The target is L-threonylcarbamoyladenylate synthase from Actinomycetota.

Target sequence: MQENDLNLAIDAIANDEVVGIPTETVYGLAVNPYSSKAVEKLFSLKERDEKKPVGLLVDSYNTFANLEIVSDYAESLSLYWPGPLTVVVETSEQFALGVGTIDPMSIGVRVPDHKIAISFLVETGPLAVTSANRSGETEATSHIEAESIFSDGVSAYIEGESSINQASTVVDLRISGGKILRQGSLRWPPSYC

Starting minibinder: DDEFDEKEVAEAKGLTEEEYIFLISKDLPKRVDREFKRKSKTMSPEEKKKLYEKYKRIMERRAERFPELKEEYQKLLDELKNQ

Predicted structure:
């Protein structure tokens, strides 16, 4: 957690490399969401199905609100963020292929409840982040576990660990009232349907 | 993973992916209208214009996929532009 370690990780992001990042849910792998090169490295490293797009972590609600998105639930999100809630919204942001969807253009977004992750995101801006595991395997919960899985395939591992050890709740806000797509630890209000 | 897969969601609801995306697209004017009414209460004219241009970009692209929604989308955009 020393200043030099974060600076090395920030430089790695800027150089289209994959970085390990702690969050409260699980340990993650992060890349620049606008870099096709970095996103392709991420998918290759995870042996990830190219059909399963990656979501976005941002440092704050304000960063989320300033994205090119439709967000009619903006005020209620402040009750849950930072926290283990991912929301899916329409966007006109031009992310690299594999980050969000393209038809319609949509993105899953979360503000993580982890001080180290937020400090990093303040410096890098938004990052495409997915769980640190190979396809079908259990997610890492610390930099130690992530390093044992990926070794030198990841450019830097930010020191830290998760606490919840369960993926976030995912809610589709592209339908009025929101619709739960996956239930994690956080309870979401009922949909309008 | 913190990601979603539209094909899996549509299948779980007994819909094709196209049917699910159309449902989202049909609901879009309602959500845009709600966001505009909420945000515009504290916005300057320049801020309102930026907000309108965002909706225009999103809705016009969606209308390319679903031309049958174009008229409804344009009606809302005209209403928002005049506020």
């Amino acid at each position: 957690m020393q200043e030099n370690d974060l600076n090395l990780a920030i430089d790695a992001i800027a150089n289209d490399e994959v970085v390990g990042i702690p969050t409260e849910t699980v340990y993650g792998l992060a890349v620049n969401p606008y870099s096709s090169k970095a996103v392709e490295k991420l998918f290759s490293l995870k042996e990830r199905d190219e059909k399963k797009p990656v979501g976005l972590l941002v440092d704050s609600y304000n960063t989320f609100a300033n994205l090119e998105i439709v967000s009619d639930y903006a005020e209620s999100l402040s009750l849950y963020w930072p926290g283990p809630l991912t929301v899916v919204v329409e966007t006109s942001e031009q992310f690299a292929l594999g980050v969000g969807t393209i038809d319609p253009m949509s993105i899953g977004v979360r503000v993580p409840d982890h001080k180290i992750a937020i400090s990093f995101l303040v410096e890098t801006g938004p990052l495409a982040v997915t769980s640190a595991n190979r396809s079908g395997e259990t997610e890492a919960t610390s930099h130690i576990e992530a390093e044992s899985i990926f070794s030198d395939g990841v450019s830097a591992y930010i020191e830290g660990e998760s606490s919840i050890n369960q993926a976030s709740t995912v809610v589709d806000l592209r339908i009025s009232g929101g619709k739960i797509l996956r239930q994690g630890s956080l309870r979401w209000p009922p949909s309008y349907c | 993973d913190d990601e979603f897969d539209e094909k899996e969601v549509a299948e779980a609801k007994g819909l094709t992916e196209e049917e699910y995306i159309f449902l989202i697209s049909k609901d879009l004017p309602k959500r845009v209208d709600r966001e505009f009414k909420r945000k515009s209460k504290t916005m300057s004219p320049e801020e309102k214009k930026k907000l309108y241009e965002k909706y225009k970009r999103i809705m016009e692209r969606r209308a390319e996929r679903f031309p049958e929604l174009k008229e409804e989308y344009q009606k809302l955009l005209d209403e928002l532009k005049n506020q």

All structures and effects come from a model that predicts and rates the interface; none is measured.

The first mutant of the binder has aspartate in place of Glu6, arginine in place of Lys39 and methionine in place of Arg62. Predicted binding is greatly reduced. In the starting design, Glu6 and Arg62 form salt bridges with target Arg174 and Glu90, respectively, while Lys39 only grazes the target. Disrupting these bridges may contribute, but the mutant cannot be placed reliably. The starting design remains the incumbent, the best so far, from which each mutant is made and against which it is judged.

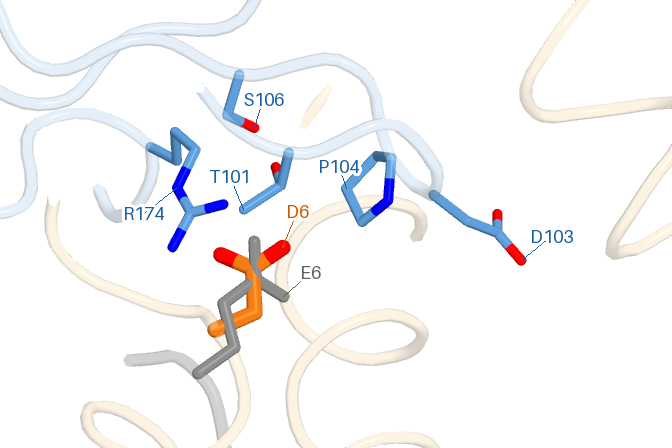
Aspartate (orange) in place of Glu6 (gray), overlaid on the earlier pose beside target Thr101 and Arg174 (blue). Each close-up shows one of several predicted models, with close polar atoms joined by dashes; the text follows the consensus of the predictions, so the two can differ.

With glutamine in place of Asp2 and tyrosine in place of Glu3, predicted binding is reduced. The acidic pair gives up salt bridges to target Arg110, Arg182 and Arg48. The tyrosine nestles against target Pro53, Val54, Val88 and their neighbours, but this packing apparently does not make up for the lost charge pairing.

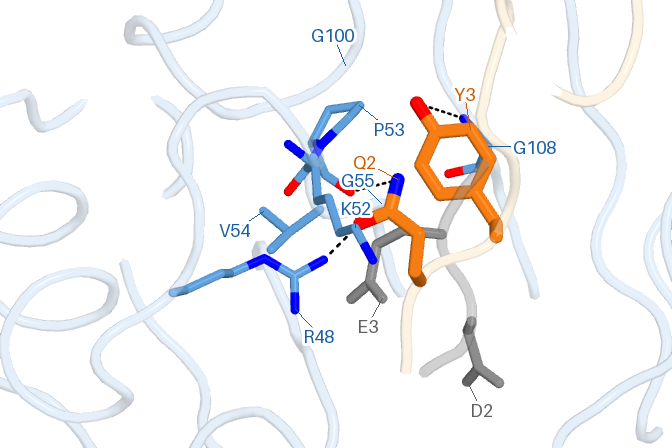
Glutamine and tyrosine in place of Asp2 and Glu3, with target Arg48, Lys52 and Val54.

Valine in place of Tyr20 and phenylalanine in place of Lys39 sharply reduce predicted binding. The incumbent's Tyr20 hydrogen-bonds to target Asp172 and rests against target Ile175. Valine has neither the hydroxyl nor the reach, a plausible cause, although the mutant's pose is uncertain and the phenylalanine may also matter.

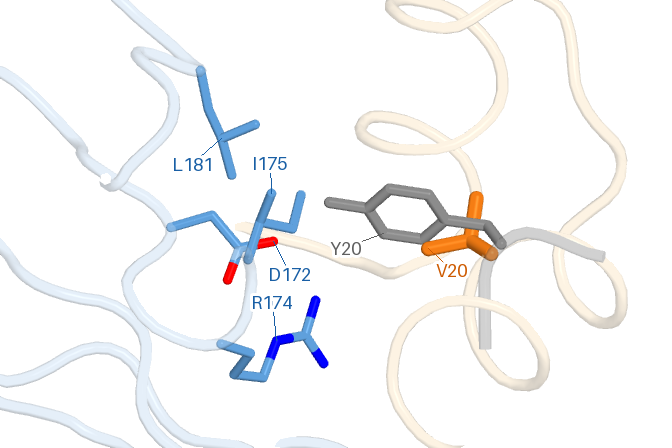
Valine in place of Tyr20, with target Asp172 and Ile175.

The next mutant carries leucine in place of Phe4, glutamine in place of Ile21 and methionine in place of Arg62. Predicted binding is much reduced, and no dependable pose emerges. In the incumbent, Phe4 lies against target Val88 and Thr101, while Ile21 and Arg62 both touch target Pro104. Two packing sites and the bridge to target Glu90 are altered together, so their contributions cannot be separated.

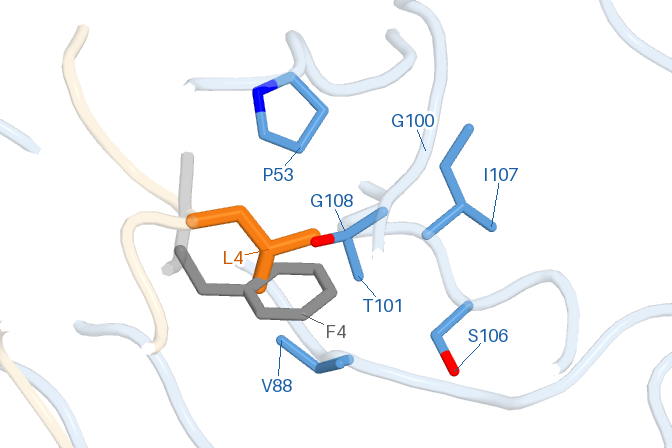
Leucine in place of Phe4, with target Val88 and Thr101.

Glutamate in place of Ile24, together with aspartate in place of Arg31, strongly reduces predicted binding. Both original residues lean on target Arg174, and Arg31 also contacts target Asp72 and pairs with target Glu90. Added negative charge probably suits these acidic neighbours poorly, though the mutant's placement is too uncertain to show it.

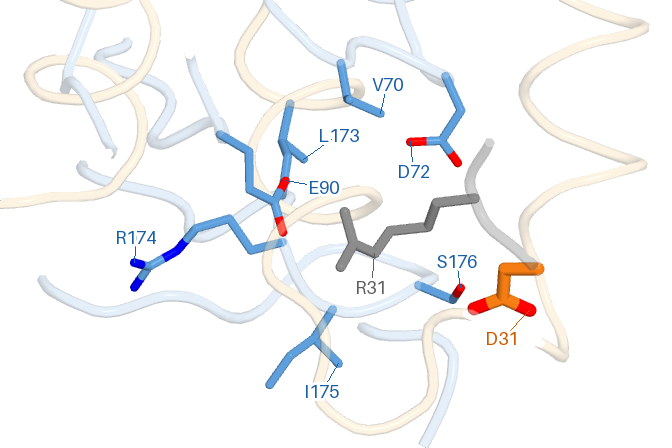
Aspartate in place of Arg31, overlaid on the earlier pose with target Asp72, Glu90 and Arg174.

With glutamate in place of Phe4 and glutamine in place of Asp27, predicted binding is greatly reduced. The incumbent's Asp27 hydrogen-bonds to the side chain and backbone of target Ser176, and its Phe4 covers target Val88. Burying a carboxylate against valine would likely be costly, but no reliable pose is available to confirm this.

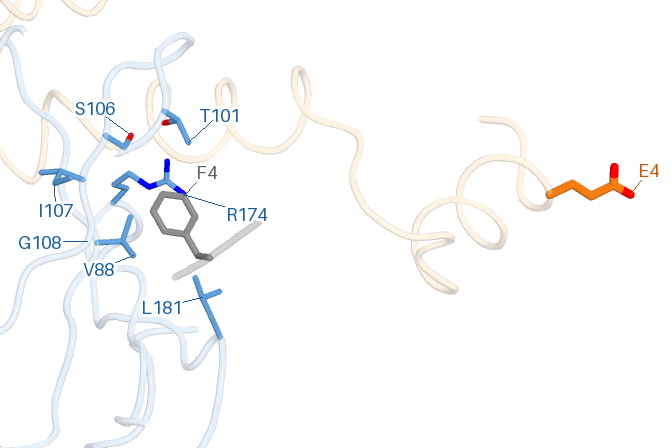
Glutamate in place of Phe4, overlaid on the earlier pose with target Val88 and Thr101.

A mutant with glutamate in place of Ile24 and histidine in place of Arg57 shows severely reduced predicted binding. The original residues supply packing against target Arg174 and a salt bridge to target Glu68, respectively; the new contacts are unresolved. Both mutants bearing Glu24 fare badly, which suggests a nonpolar preference there without isolating it.

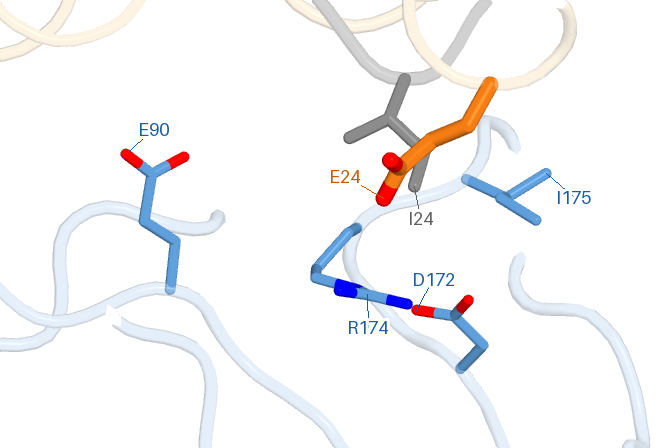
Glutamate in place of Ile24, with target Arg174 and Ile175.

Serine in place of Asp5, alanine in place of Lys13 and valine in place of Lys54 greatly improve predicted binding. Lys13 sits close to target Lys179, so alanine plausibly relieves repulsion. Val54 keeps the contact with target Glu68 but loses those with target Ile69, while Ser5 makes no lasting contact. Elsewhere, binder Leu28 and Ile58 gain packing against target Val70 and Glu90. No single replacement can be credited, and all three pass into the new incumbent.

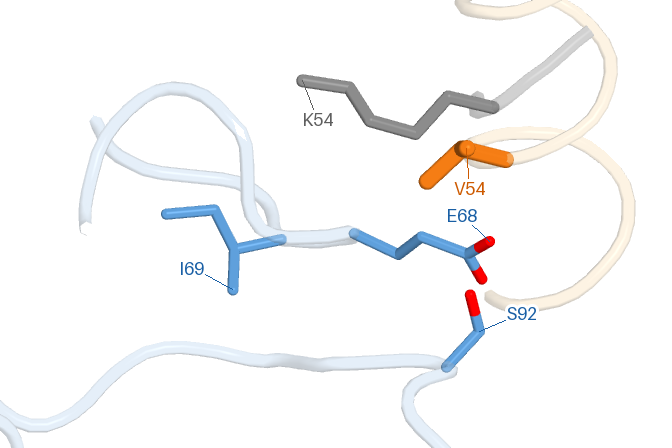
Valine in place of Lys54, with target Glu68, Ile69 and Ser92.

The next mutant has asparagine in place of Glu6, aspartate in place of Glu35 and lysine in place of Arg57. Predicted binding is improved. Asn6 trades a salt bridge for hydrogen bonds to target Arg174 and the backbone of target Asp103. Asp35 preserves the bond to target Ser71, and Lys57 retains the bridge to target Glu68 while reaching target Ser92. Binder Lys39 also gains a bond to the backbone of target Ile69. The added hydrogen bonds may explain the gain, and this mutant becomes the incumbent.

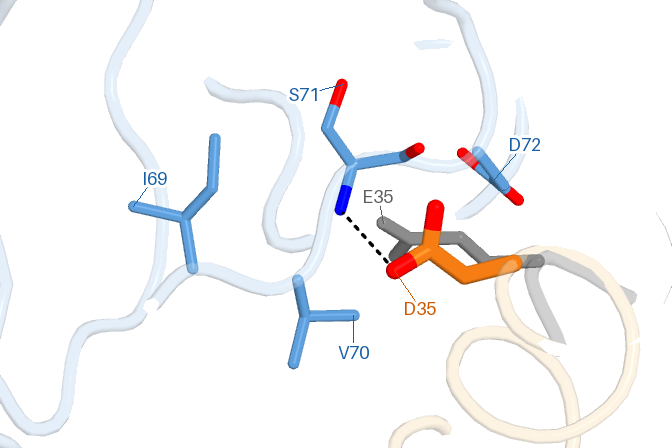
Aspartate in place of Glu35, with target Val70, Ser71 and Asp72.

Tyrosine in place of Phe4 and leucine in place of Arg34 reduce predicted binding. Tyr4 keeps the ring's contacts and adds target Pro53 and Leu181, whereas Leu34 loses a salt bridge to target Asp72 and a hydrogen bond to target Ser176. The cost may lie in those polar losses or in accommodating the new hydroxyl.

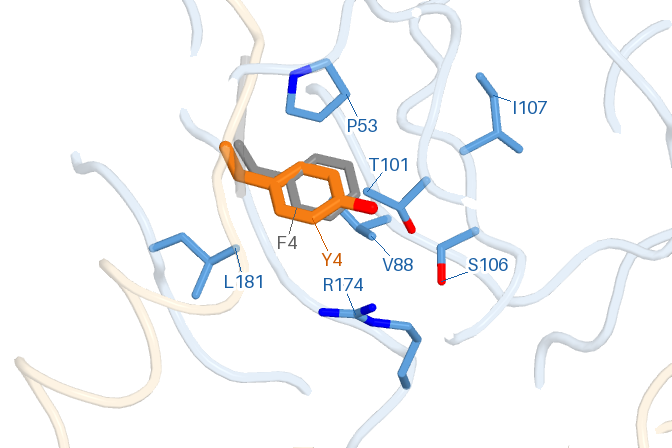
Tyrosine in place of Phe4, with target Pro53, Val88, Thr101 and Leu181.

With glutamate in place of Ala13, methionine in place of Leu23 and leucine in place of Arg62, predicted binding is essentially unchanged. Glu13 gains a salt bridge to target Lys179, Leu62 loses one to target Glu90 while still touching target Pro104, and Met23 stays peripheral. Gains and losses may cancel, and the incumbent is retained.

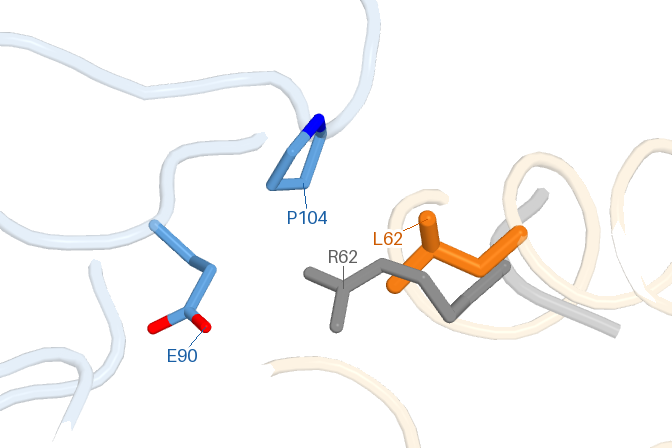
Leucine in place of Arg62, with target Glu90 and Pro104.

Another mutant combines leucine in place of Arg34, isoleucine in place of Arg38 and asparagine in place of Lys39. Predicted binding is sharply reduced. The bridge to target Asp72 disappears, as do hydrogen bonds to the target backbone at Ser71 and Ile69. The binder shifts and its Phe4 leaves target Val88 and Thr101, suggesting that these long basic side chains together help position it.

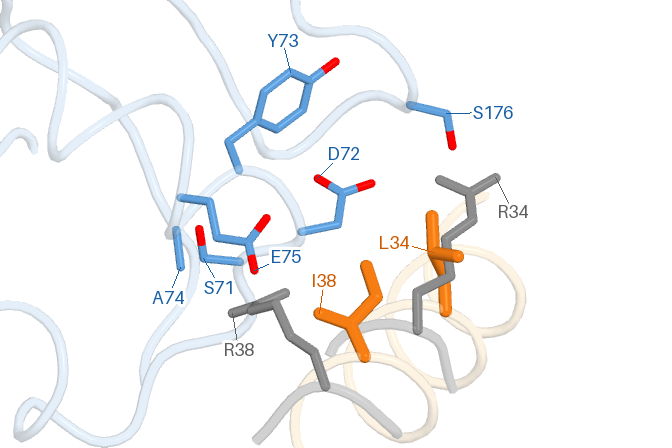
Leucine and isoleucine in place of Arg34 and Arg38, with target Ser71 and Asp72.

With alanine in place of Val9 and histidine in place of Arg62, predicted binding is improved. The smaller side chains still meet target Leu181 and Pro104, respectively. Position 62 loses its bridge to target Glu90, while binder Asp1 gains one to target Arg182. These contacts do not clearly explain the improvement. Both replacements are carried into the incumbent.

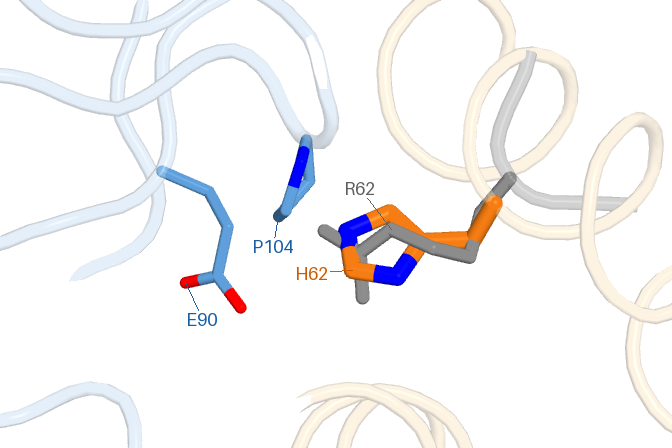
Histidine in place of Arg62, with target Glu90 and Pro104.

Serine in place of Asp1, isoleucine in place of Pro29 and lysine in place of Asn82 leave predicted binding about the same. Ser1 loses the salt bridge to target Arg182 but keeps the backbone hydrogen bond, so the charge appears dispensable. The other two positions do not engage the target, and the incumbent stands.

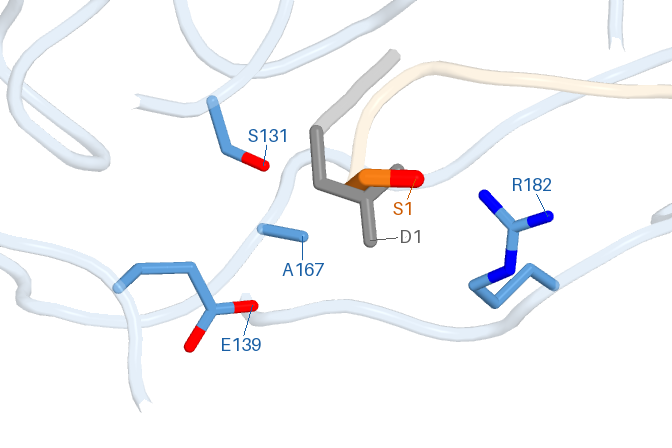
Serine in place of Asp1, with target Glu139 and Arg182.

Serine in place of Asp1 returns, now with isoleucine in place of Ala12 and aspartate in place of Glu18. Predicted binding is effectively unchanged. Ser1 again holds target Arg182 through a backbone bond, and Asp18 has no stable partner on the target. Ile12 adds packing against target Leu181 without evident net benefit, and none of the three is kept.

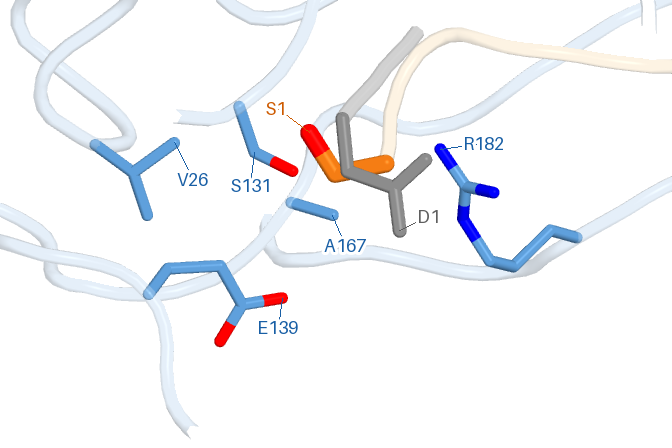
Serine in place of Asp1, with target Ser131, Ala167 and Arg182.

With leucine in place of Glu3, histidine in place of Asp27 and tyrosine in place of Asp35, predicted binding is greatly reduced. Leu3 exchanges polar bonds to target Arg48 and Thr130 for packing around target Pro53, and binder Asp2 loses its bridge to target Arg110. His27 still bonds to target Ser176, but Tyr35 no longer bonds to the backbone of target Ser71. Packing again seems a poor substitute for polar pairing.

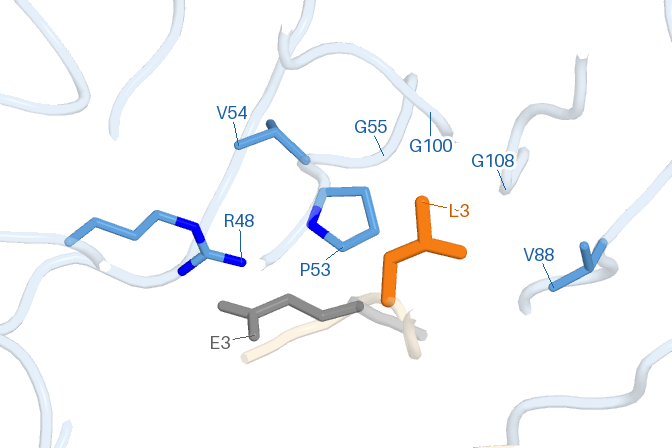
Leucine in place of Glu3, with target Arg48, Pro53 and Val54.

Glutamate in place of Phe4, lysine in place of Ile21 and proline in place of Arg65 strongly reduce predicted binding. All three positions disengage, giving up target Val88, Pro104 and Asp103, respectively. The binder moves, and its Asp1 and Asp2 lose their salt bridges. Charges at nonpolar sites and a proline within a helix are each plausible causes.

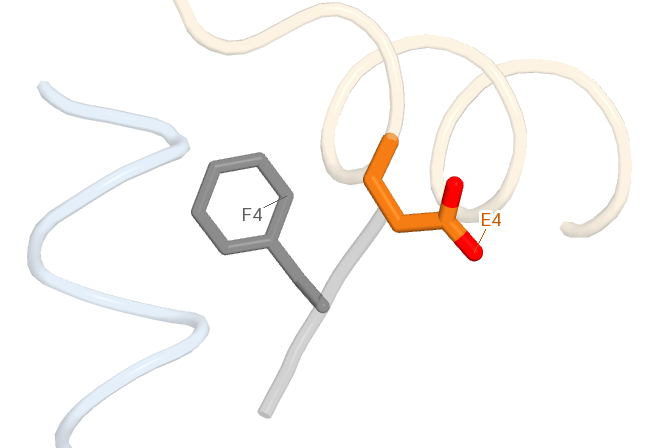
Glutamate in place of Phe4, with the old binder overlaid on the new pose and no target residue near enough to draw.

The best design overall is the last incumbent, whose predicted binding is greatly improved over the start. It carries Ser5, Asn6, Ala9, Ala13, Asp35, Val54, Lys57 and His62.

Final sequence: DDEFSNKEAAEAAGLTEEEYIFLISKDLPKRVDRDFKRKSKTMSPEEKKKLYEVYKKIMERHAERFPELKEEYQKLLDELKNQ

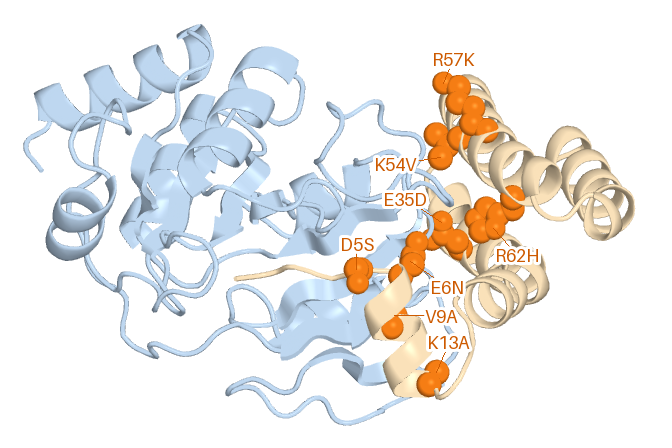
The final complex, with the target pale blue, the binder pale orange and side chains that differ from the start as orange spheres.

The predictions favor a binder with an acidic N-terminal loop followed by a hydrophobic ring: Asp2 and Glu3 pair with target Arg110 and Arg48, and Phe4 covers target Val88 and Thr101. Along the binder's second helix, they favor a hydrogen-bonding aromatic at 20 for target Asp172, and nonpolar residues at 21 and 24 for target Pro104 and Ile175. The target stretch from Ile69 to Asp72 suits long basic side chains at binder positions 31, 34, 38 and 39, with a carboxylate at 35. Binder Arg65 supplies a partner for target Asp103.

The best-rated combination also has alanines at binder positions 9 and 13, asparagine at 6, valine at 54, lysine at 57 and histidine at 62, where a salt bridge appears unnecessary. Since replacements always come in groups, individual preferences remain inferences. The predictions argue against a positive charge facing target Lys179, charges at binder positions 4, 21 or 24, and trading the polar contacts of the acidic loop or second helix for hydrophobic bulk.